# Side-chain preferences of a minibinder against a streptococcal Immunity 22 family protein

The target, a *Streptococcus* Immunity 22 family protein or possibly one domain of it, has the sequence: METENTVSIWVGNFASREELDTYIDLRYDDDGEIVSSKFYDAFQIDIDDIDEYLIEKEYLDSRFLNVYDHLIGASYADVVMDNLKKIEDDLAIPESNAIILLYNYKYCGQVKEQPNIKFIATVNYR

The starting binder, 88 residues long, is: GEAAERFFEVVKSEIDELGPEEIIKLKERVREREPESPDEVRRTFREVLARDYPDVLARLEEAAAALGVTDEEVGRAYARFVQPSLAR

Computed backbone of the complex, before any changes:
């Protein structure tokens, strides 16, 4: 659901940056139509609600980082970290080597987890 | 030092004002040039800002001068924001 000033956060484990990119990147067919990827299919995200320019992802070739280590270099990091800390006792946040952030999007789907990636929370970034 | 940390806070504050779409585009434009050092990040980041966000660049350069940070410290601050692996 498009929701201003929020960011939805996933953490995951990928074998490489290329694997992360393939998993999440939106593509265009020859007619200029946007083509979904495994990420959006797995979490049942309607790609019409996604602005491709509001997707941030990072792959850190250091295994078993916590989500806050990923957020240090993210956009709006201080606010996002502070807001995530307010609710972290209600969350089970696995260690990961990748993070995905969807800005101005509130994830409301029922699928919270896949074998290699988990939805963490939606928080305000501003 | 303290001046460098203050400058990094200024960088975050100024860039956060752009909004998430522009921030992500800015990071991509710098990363595309594949900088290999904080000094190369400094020059590349400056070139991108001068083209697209000259008022932001002016405020960042004023802040750097006011805080007394060196070009090396500016480059590390920009790297922390765009490509943290180069900030070390």

The site combines strand residues of the target (Ile55 to Glu58, Leu60 and Tyr103) with loops carrying Asp51, Tyr53, Leu54, Gly73 to Tyr76, Tyr125 and Arg126. Ile72 and Asp78 lie in helices alongside. The starting binder meets this surface through its first two helices and the loop between them. None of these binders has been made or assayed, so every structure and every effect on binding is a prediction.

Each variant carries one substitution in the binder and is compared with the template, the best design up to that point.

## Charged positions and the C-terminal region

E21L is predicted to be neutral, and the starting design remains the template. In helix 2, the binder's Glu21 rests against the target's Tyr53, close to the like charge of Asp51. Leucine keeps the ring contact and removes the charge, so any repulsion there appears to cost little.

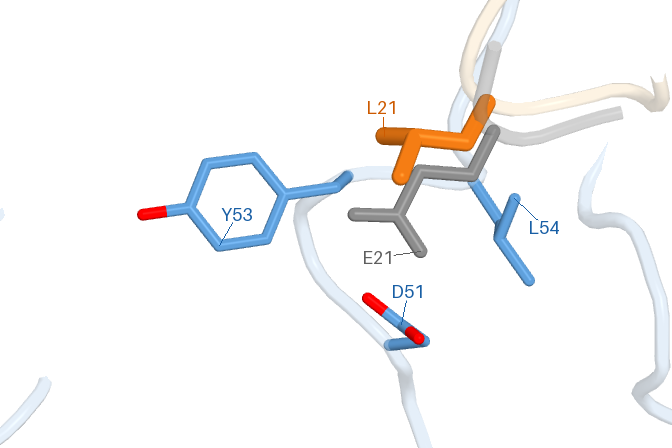
E21L near the target's Asp51, Tyr53 and Leu54, with the old side chain in gray, the new one in orange and target residues in blue. Throughout, dashed lines are the polar contacts of just the one model drawn; only those that persist from model to model count as bonds in the text.

R31Q also leaves predicted binding unchanged and is not kept. Further along helix 2, Arg31 forms a salt bridge with the target's Glu58, which glutamine only brushes. That ion pair seems dispensable.

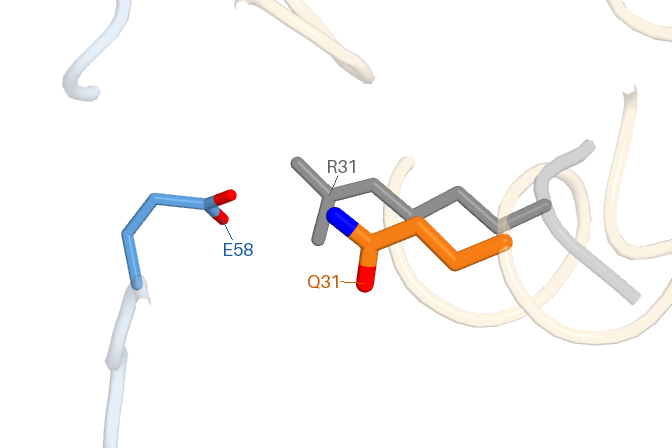
R31Q beside the target's Glu58.

F81V, in helix 5, makes no appreciable difference to predicted binding and is set aside. Phe81 grazes the target's Gly73, whereas the smaller valine has no lasting contact. Elsewhere, the binder's Pro84 settles against Gly73, and its Lys12 loses a salt bridge to the target's Asp78.

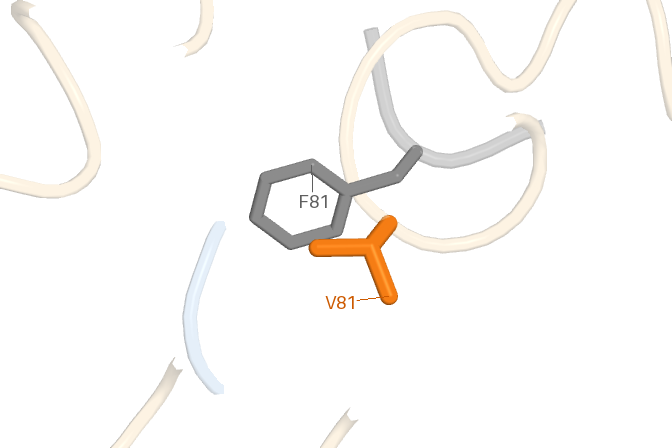
F81V, with no target residue near enough to show.

K12N is likewise predicted to be neutral, so the template stands. Asparagine, shorter and uncharged, trades this helix 1 salt bridge for a marginal contact with the target's Asp78. An exposed ion pair competes with water, which may explain why it is so easily given up.

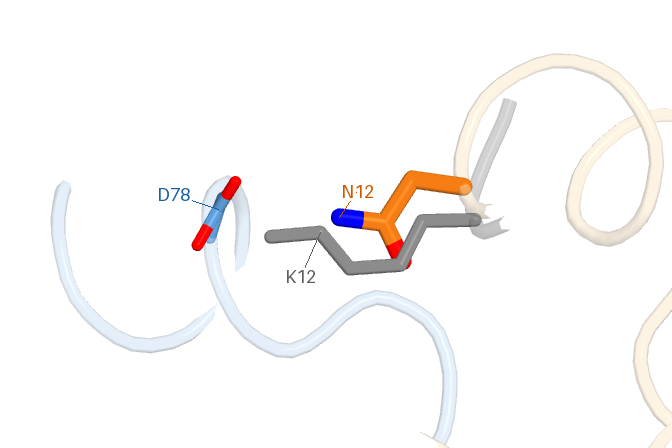
K12N beside the target's Asp78.

With Q83M, predicted binding is stronger, and this variant becomes the template. Neither glutamine nor methionine at this loop position holds a contact with the target, and the binder's Gly19 loses its backbone hydrogen bond to the target's Tyr76. The contacts do not explain the gain.

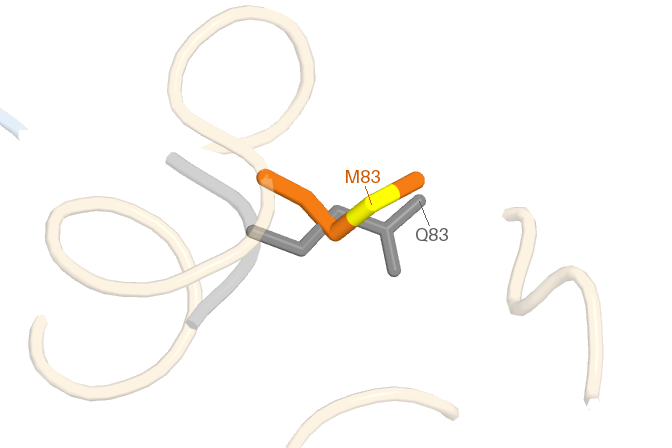
Q83M, with no target residue within drawing range.

## Helix 2 and the approach from helix 1

K27Y is predicted to be strongly deleterious and is rejected. In the template, Lys27 of helix 2 pairs with the target's Glu56 and donates a hydrogen bond to the backbone of Gly73. With tyrosine, the binder cannot be placed reliably on the target. A rigid, uncharged ring is probably a poor substitute for a flexible amine that serves both partners.

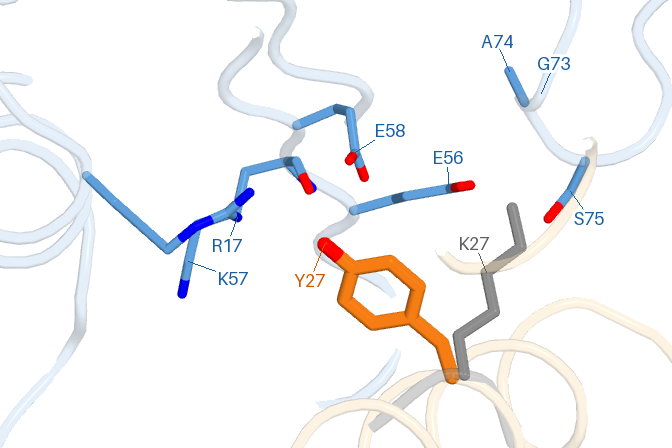
K27Y overlaid on the earlier pose, among target residues including Glu56, Gly73, Ala74 and Ser75.

For D16E, in helix 1, predicted binding stays about level, and the template is retained. Both acids lie against the target's Tyr76 and hydrogen-bond to it through their own backbone, an interaction that need not depend on side-chain length. The binder's Lys25 also picks up a contact with the target's Tyr53, without evident benefit.

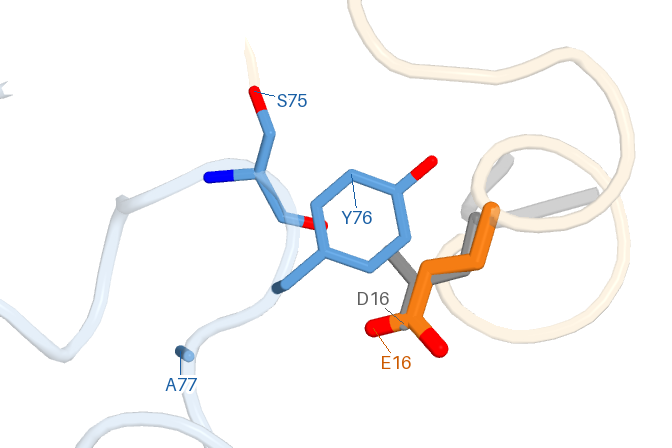
D16E next to the target's Ser75, Tyr76 and Ala77.

P20R makes predicted binding much weaker and is discarded. Pro20, at the start of helix 2, nestles among the target's Leu54, Tyr76, Tyr103 and Tyr125, while the arginine variant has no dependable binding pose. A compact, nonpolar ring suits this aromatic pocket, where a long charged chain would probably be crowded and poorly solvated.

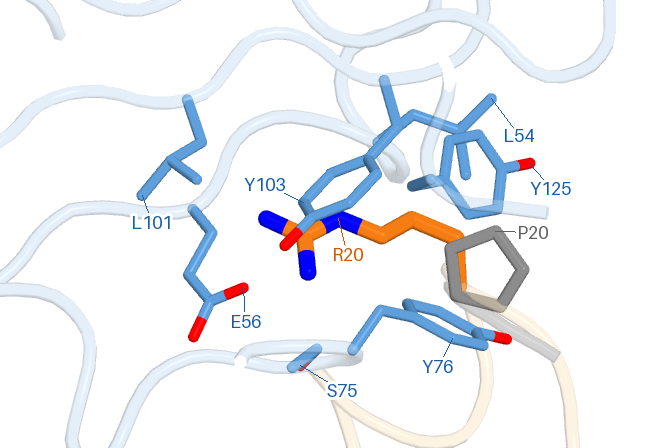
P20R overlaid on the earlier pose, with target residues including Leu54, Tyr76, Tyr103 and Tyr125.

K27V is predicted to be highly deleterious and is dropped. Again, no convincing complex emerges. Valine is small, so bulk alone cannot account for both results at this position. Like tyrosine, it lacks the charged amine that engages the target's Glu56 and Gly73 backbone, and that shared loss is the likelier cause.

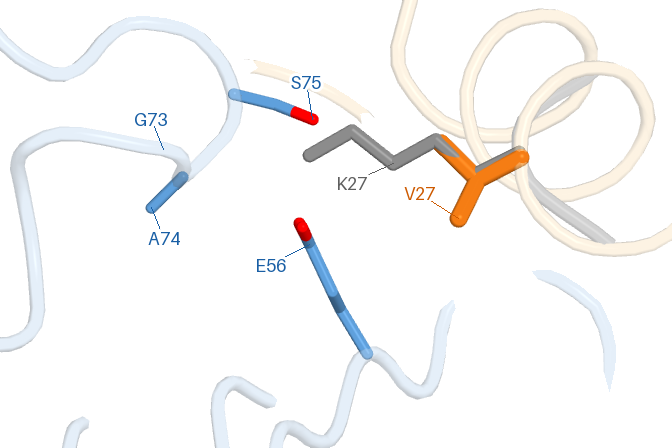
K27V overlaid on the earlier pose, near the target's Glu56, Gly73, Ala74 and Ser75.

## The flanks and the aromatic patch

Predicted binding is weaker with P84E, which is not adopted. The loop residue Pro84 lightly touches the target's Glu58 and Gly73, and glutamate instead skims Ile72 and Gly73. The binder's Arg88 gains contacts with the target's Glu58, Leu60 and His70, but these do not compensate. Losing proline's rigidity, or adding an acid near an acidic surface, could be responsible.

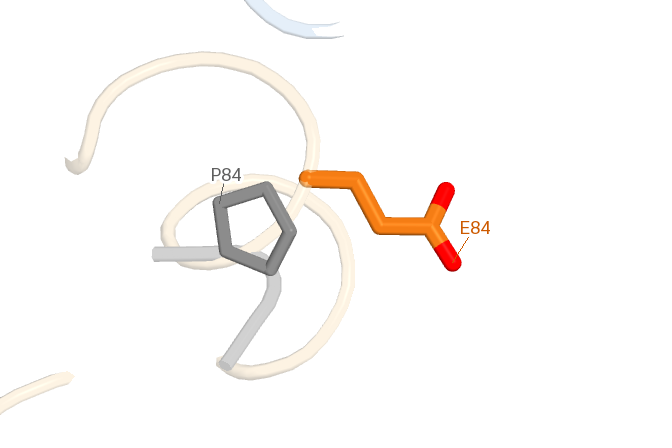
P84E, with the old binder overlaid on the new pose and no target residue close enough to draw.

F8R, in helix 1, is predicted to be deleterious, leaving the template as it is. Neither residue contacts the target consistently, and the binder's Glu9 is no longer near the like charge of the target's Asp78. These contacts offer no explanation, although arginine might disturb packing within the binder.

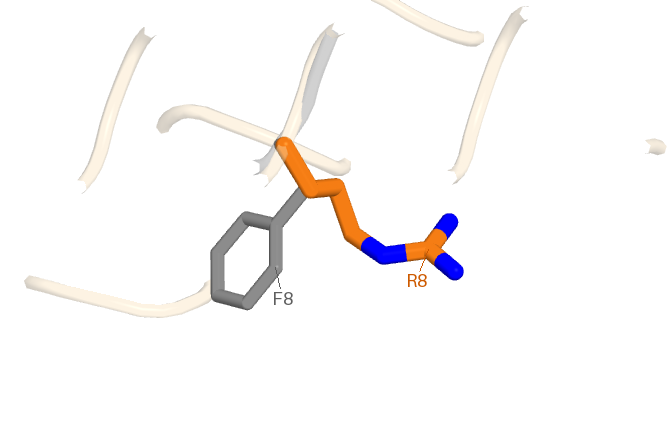
F8R, with the old binder overlaid on the new pose and no target residue in range.

I24M weakens predicted binding and is not retained. From helix 2, Ile24 packs against the target's Leu54, Glu56 and Tyr103. Methionine keeps Glu56 and reaches Tyr53 but gives up Leu54 and Tyr103, suggesting that the branched side chain fills this space better. New contacts from the binder's Asp16 to the Tyr76 backbone, and from its Pro84 to Glu58, do not offset the change.

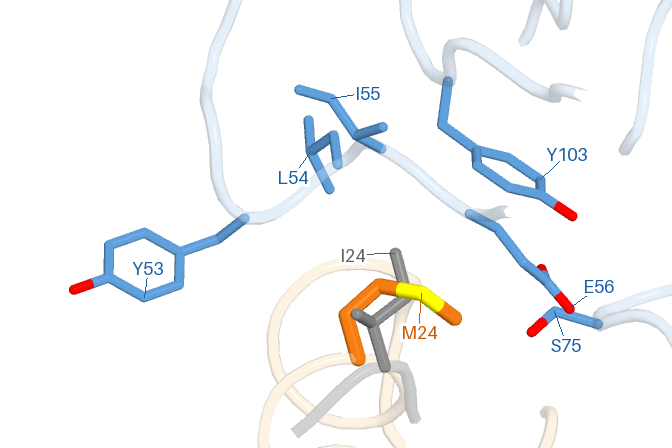
I24M among target residues including Tyr53, Leu54, Glu56 and Tyr103.

R31W also gives weaker predicted binding and is rejected. Tryptophan exchanges the salt bridge for glancing contacts with the target's Arg17, Lys57 and Glu58, while the binder's Arg88 approaches the like charge of the target's Arg63. Because glutamine lost the same bridge without penalty, the likelier problem is a large ring sitting awkwardly on a charged surface.

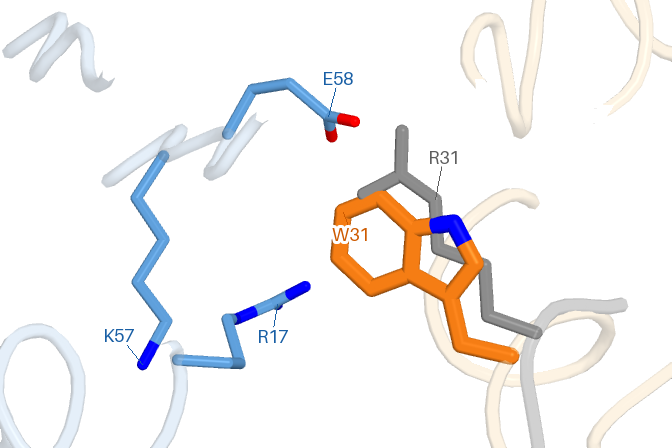
R31W near the target's Arg17, Lys57 and Glu58.

With P20E, predicted binding is far weaker, and the template is kept. Proline's packing against the target's Leu54 and surrounding tyrosines gives way to a complex that cannot be modelled with confidence. Since both charges have this effect, the pocket probably calls for a compact nonpolar residue, and proline may also help define the start of helix 2.

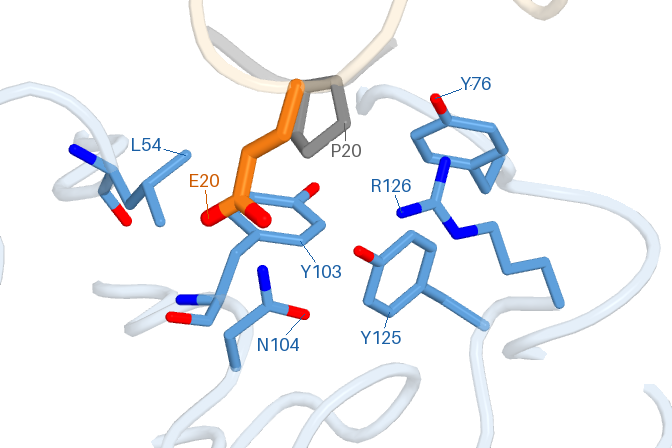
P20E overlaid on the earlier pose, with target residues including Leu54, Tyr76, Tyr103 and Tyr125.

## Outer helices and connecting loops

R80L is predicted to be beneficial and joins Q83M in the template. In helix 5, Arg80 only grazes the target's Ile72 and Gly73, and leucine grazes just Gly73. The new interactions lie elsewhere: the binder's Phe8 packs against Ile72, its Asp16 hydrogen-bonds to the Tyr76 backbone, and its Lys25 meets Tyr53. Leucine may therefore act indirectly, by adjusting how the binder sits.

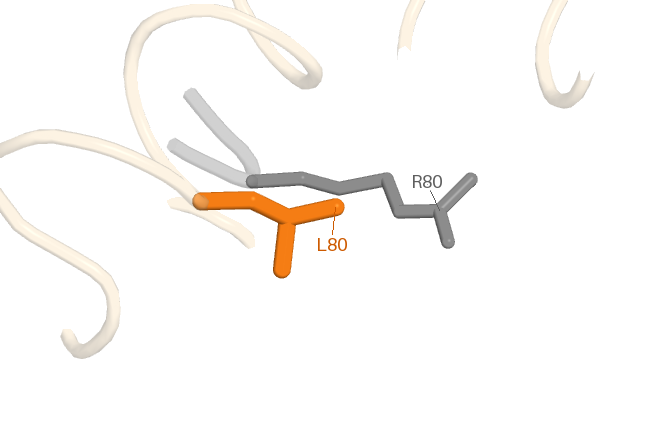
R80L, with no target residue near enough to appear.

S85I has a neutral predicted effect and is not carried forward. Serine in this loop just reaches the target's Leu60, whereas isoleucine lies against Asp61. A hydrocarbon side chain presumably gains little from an acidic neighbour.

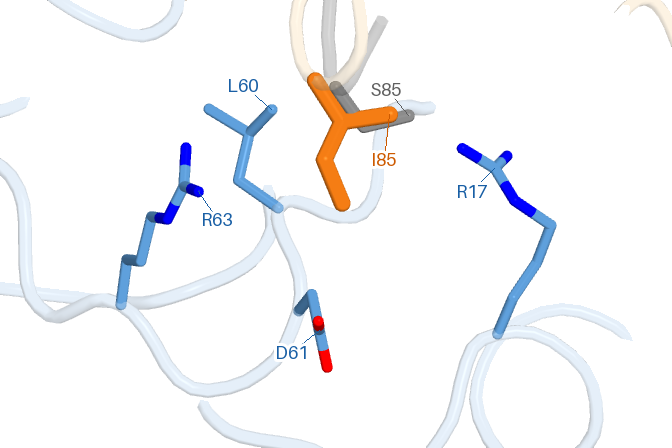
S85I near the target's Arg17, Leu60, Asp61 and Arg63.

E9P is predicted to be severely deleterious and is discarded. Glu9 sits near the like charge of the target's Asp78, and proline makes no persistent contact. Any relief of repulsion is probably outweighed by damage to helix 1, since proline cannot donate a helical backbone hydrogen bond.

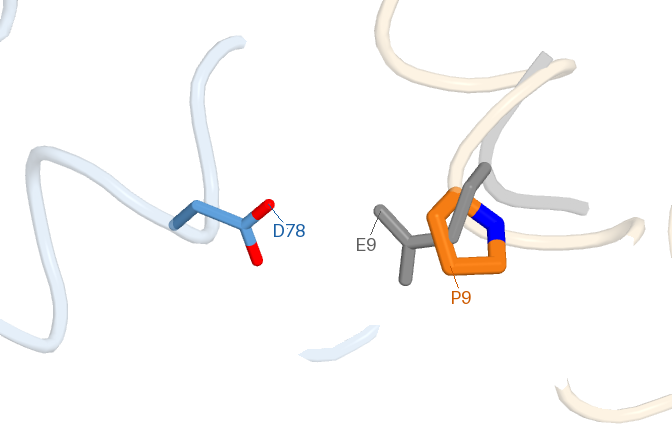
E9P near the target's Asp78.

G19E makes predicted binding much stronger and is added to the template. Gly19, in the loop before helix 2, has only slight contact with the target's Tyr76 and Arg126. Glutamate forms a salt bridge with Arg126, and the backbone hydrogen bond to Tyr76 passes from the binder's Asp16 to its Leu18. The new ion pair plausibly secures the loop right beside the pocket holding Pro20.

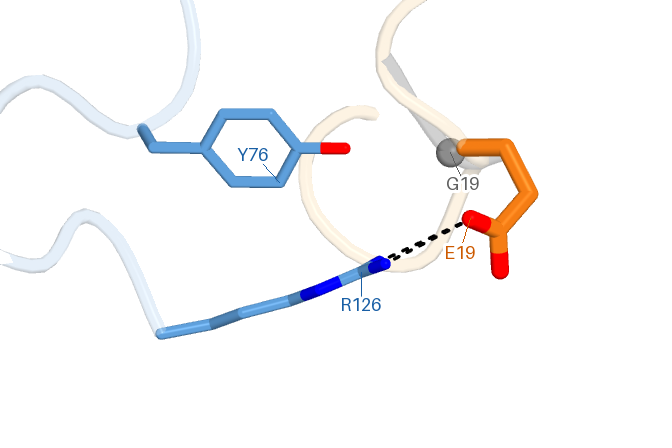
G19E beside the target's Tyr76 and Arg126.

V48L, in helix 3, leaves predicted binding essentially the same and is not kept. Neither side chain engages the target, consistent with a conservative exchange away from the interface. The binder's Ile24 gains a contact with the target's Ile55, and its Arg31 nears the like charge of the target's Arg17, with no net effect.

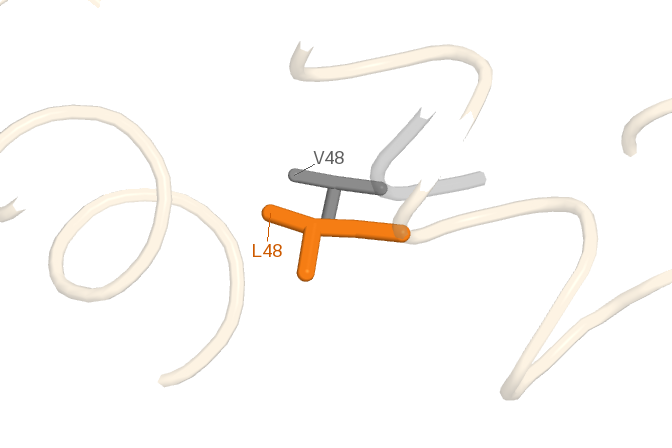
V48L, with no target residue close enough to show.

## The resulting interface

The best design combines Q83M, R80L and G19E. Its interface is modelled with confidence, and its predicted binding is much stronger than that of the starting binder.

Its sequence is: GEAAERFFEVVKSEIDELEPEEIIKLKERVREREPESPDEVRRTFREVLARDYPDVLARLEEAAAALGVTDEEVGRAYALFVMPSLAR

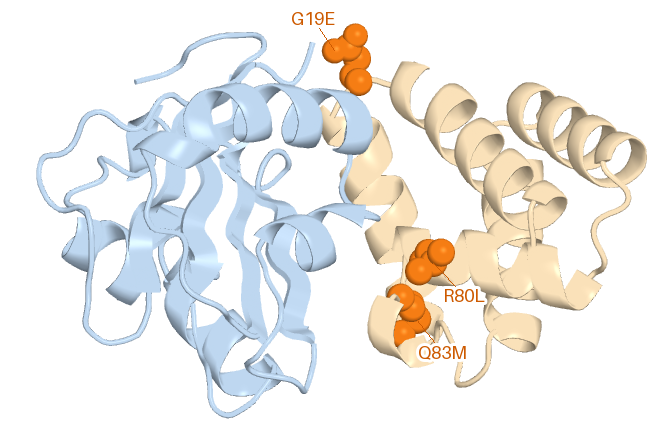
The final complex, with the target in pale blue, the binder in pale orange and side chains that differ from the start as orange spheres.

The predictions favor a binder anchored by helix 2 and the loop before it. Position 20 suits a compact, nonpolar proline among the target's Leu54, Tyr76, Tyr103 and Tyr125. Position 24 prefers branched isoleucine against Leu54 and Tyr103. Beside these, a lysine at 27 serves the target's Glu56 and Gly73 backbone, and a glutamate at 19 pairs with its Arg126. Leucine at 80 and methionine at 83 are also favored, although neither packs closely against the target.

The binder's salt bridges at 12 and 31 appear optional, and removing its charge at 21 brings no predicted gain. The changes to avoid are a charge at 20, loss of the lysine at 27 and a proline within helix 1, followed by methionine at 24, tryptophan at 31, arginine at 8 and glutamate at 84.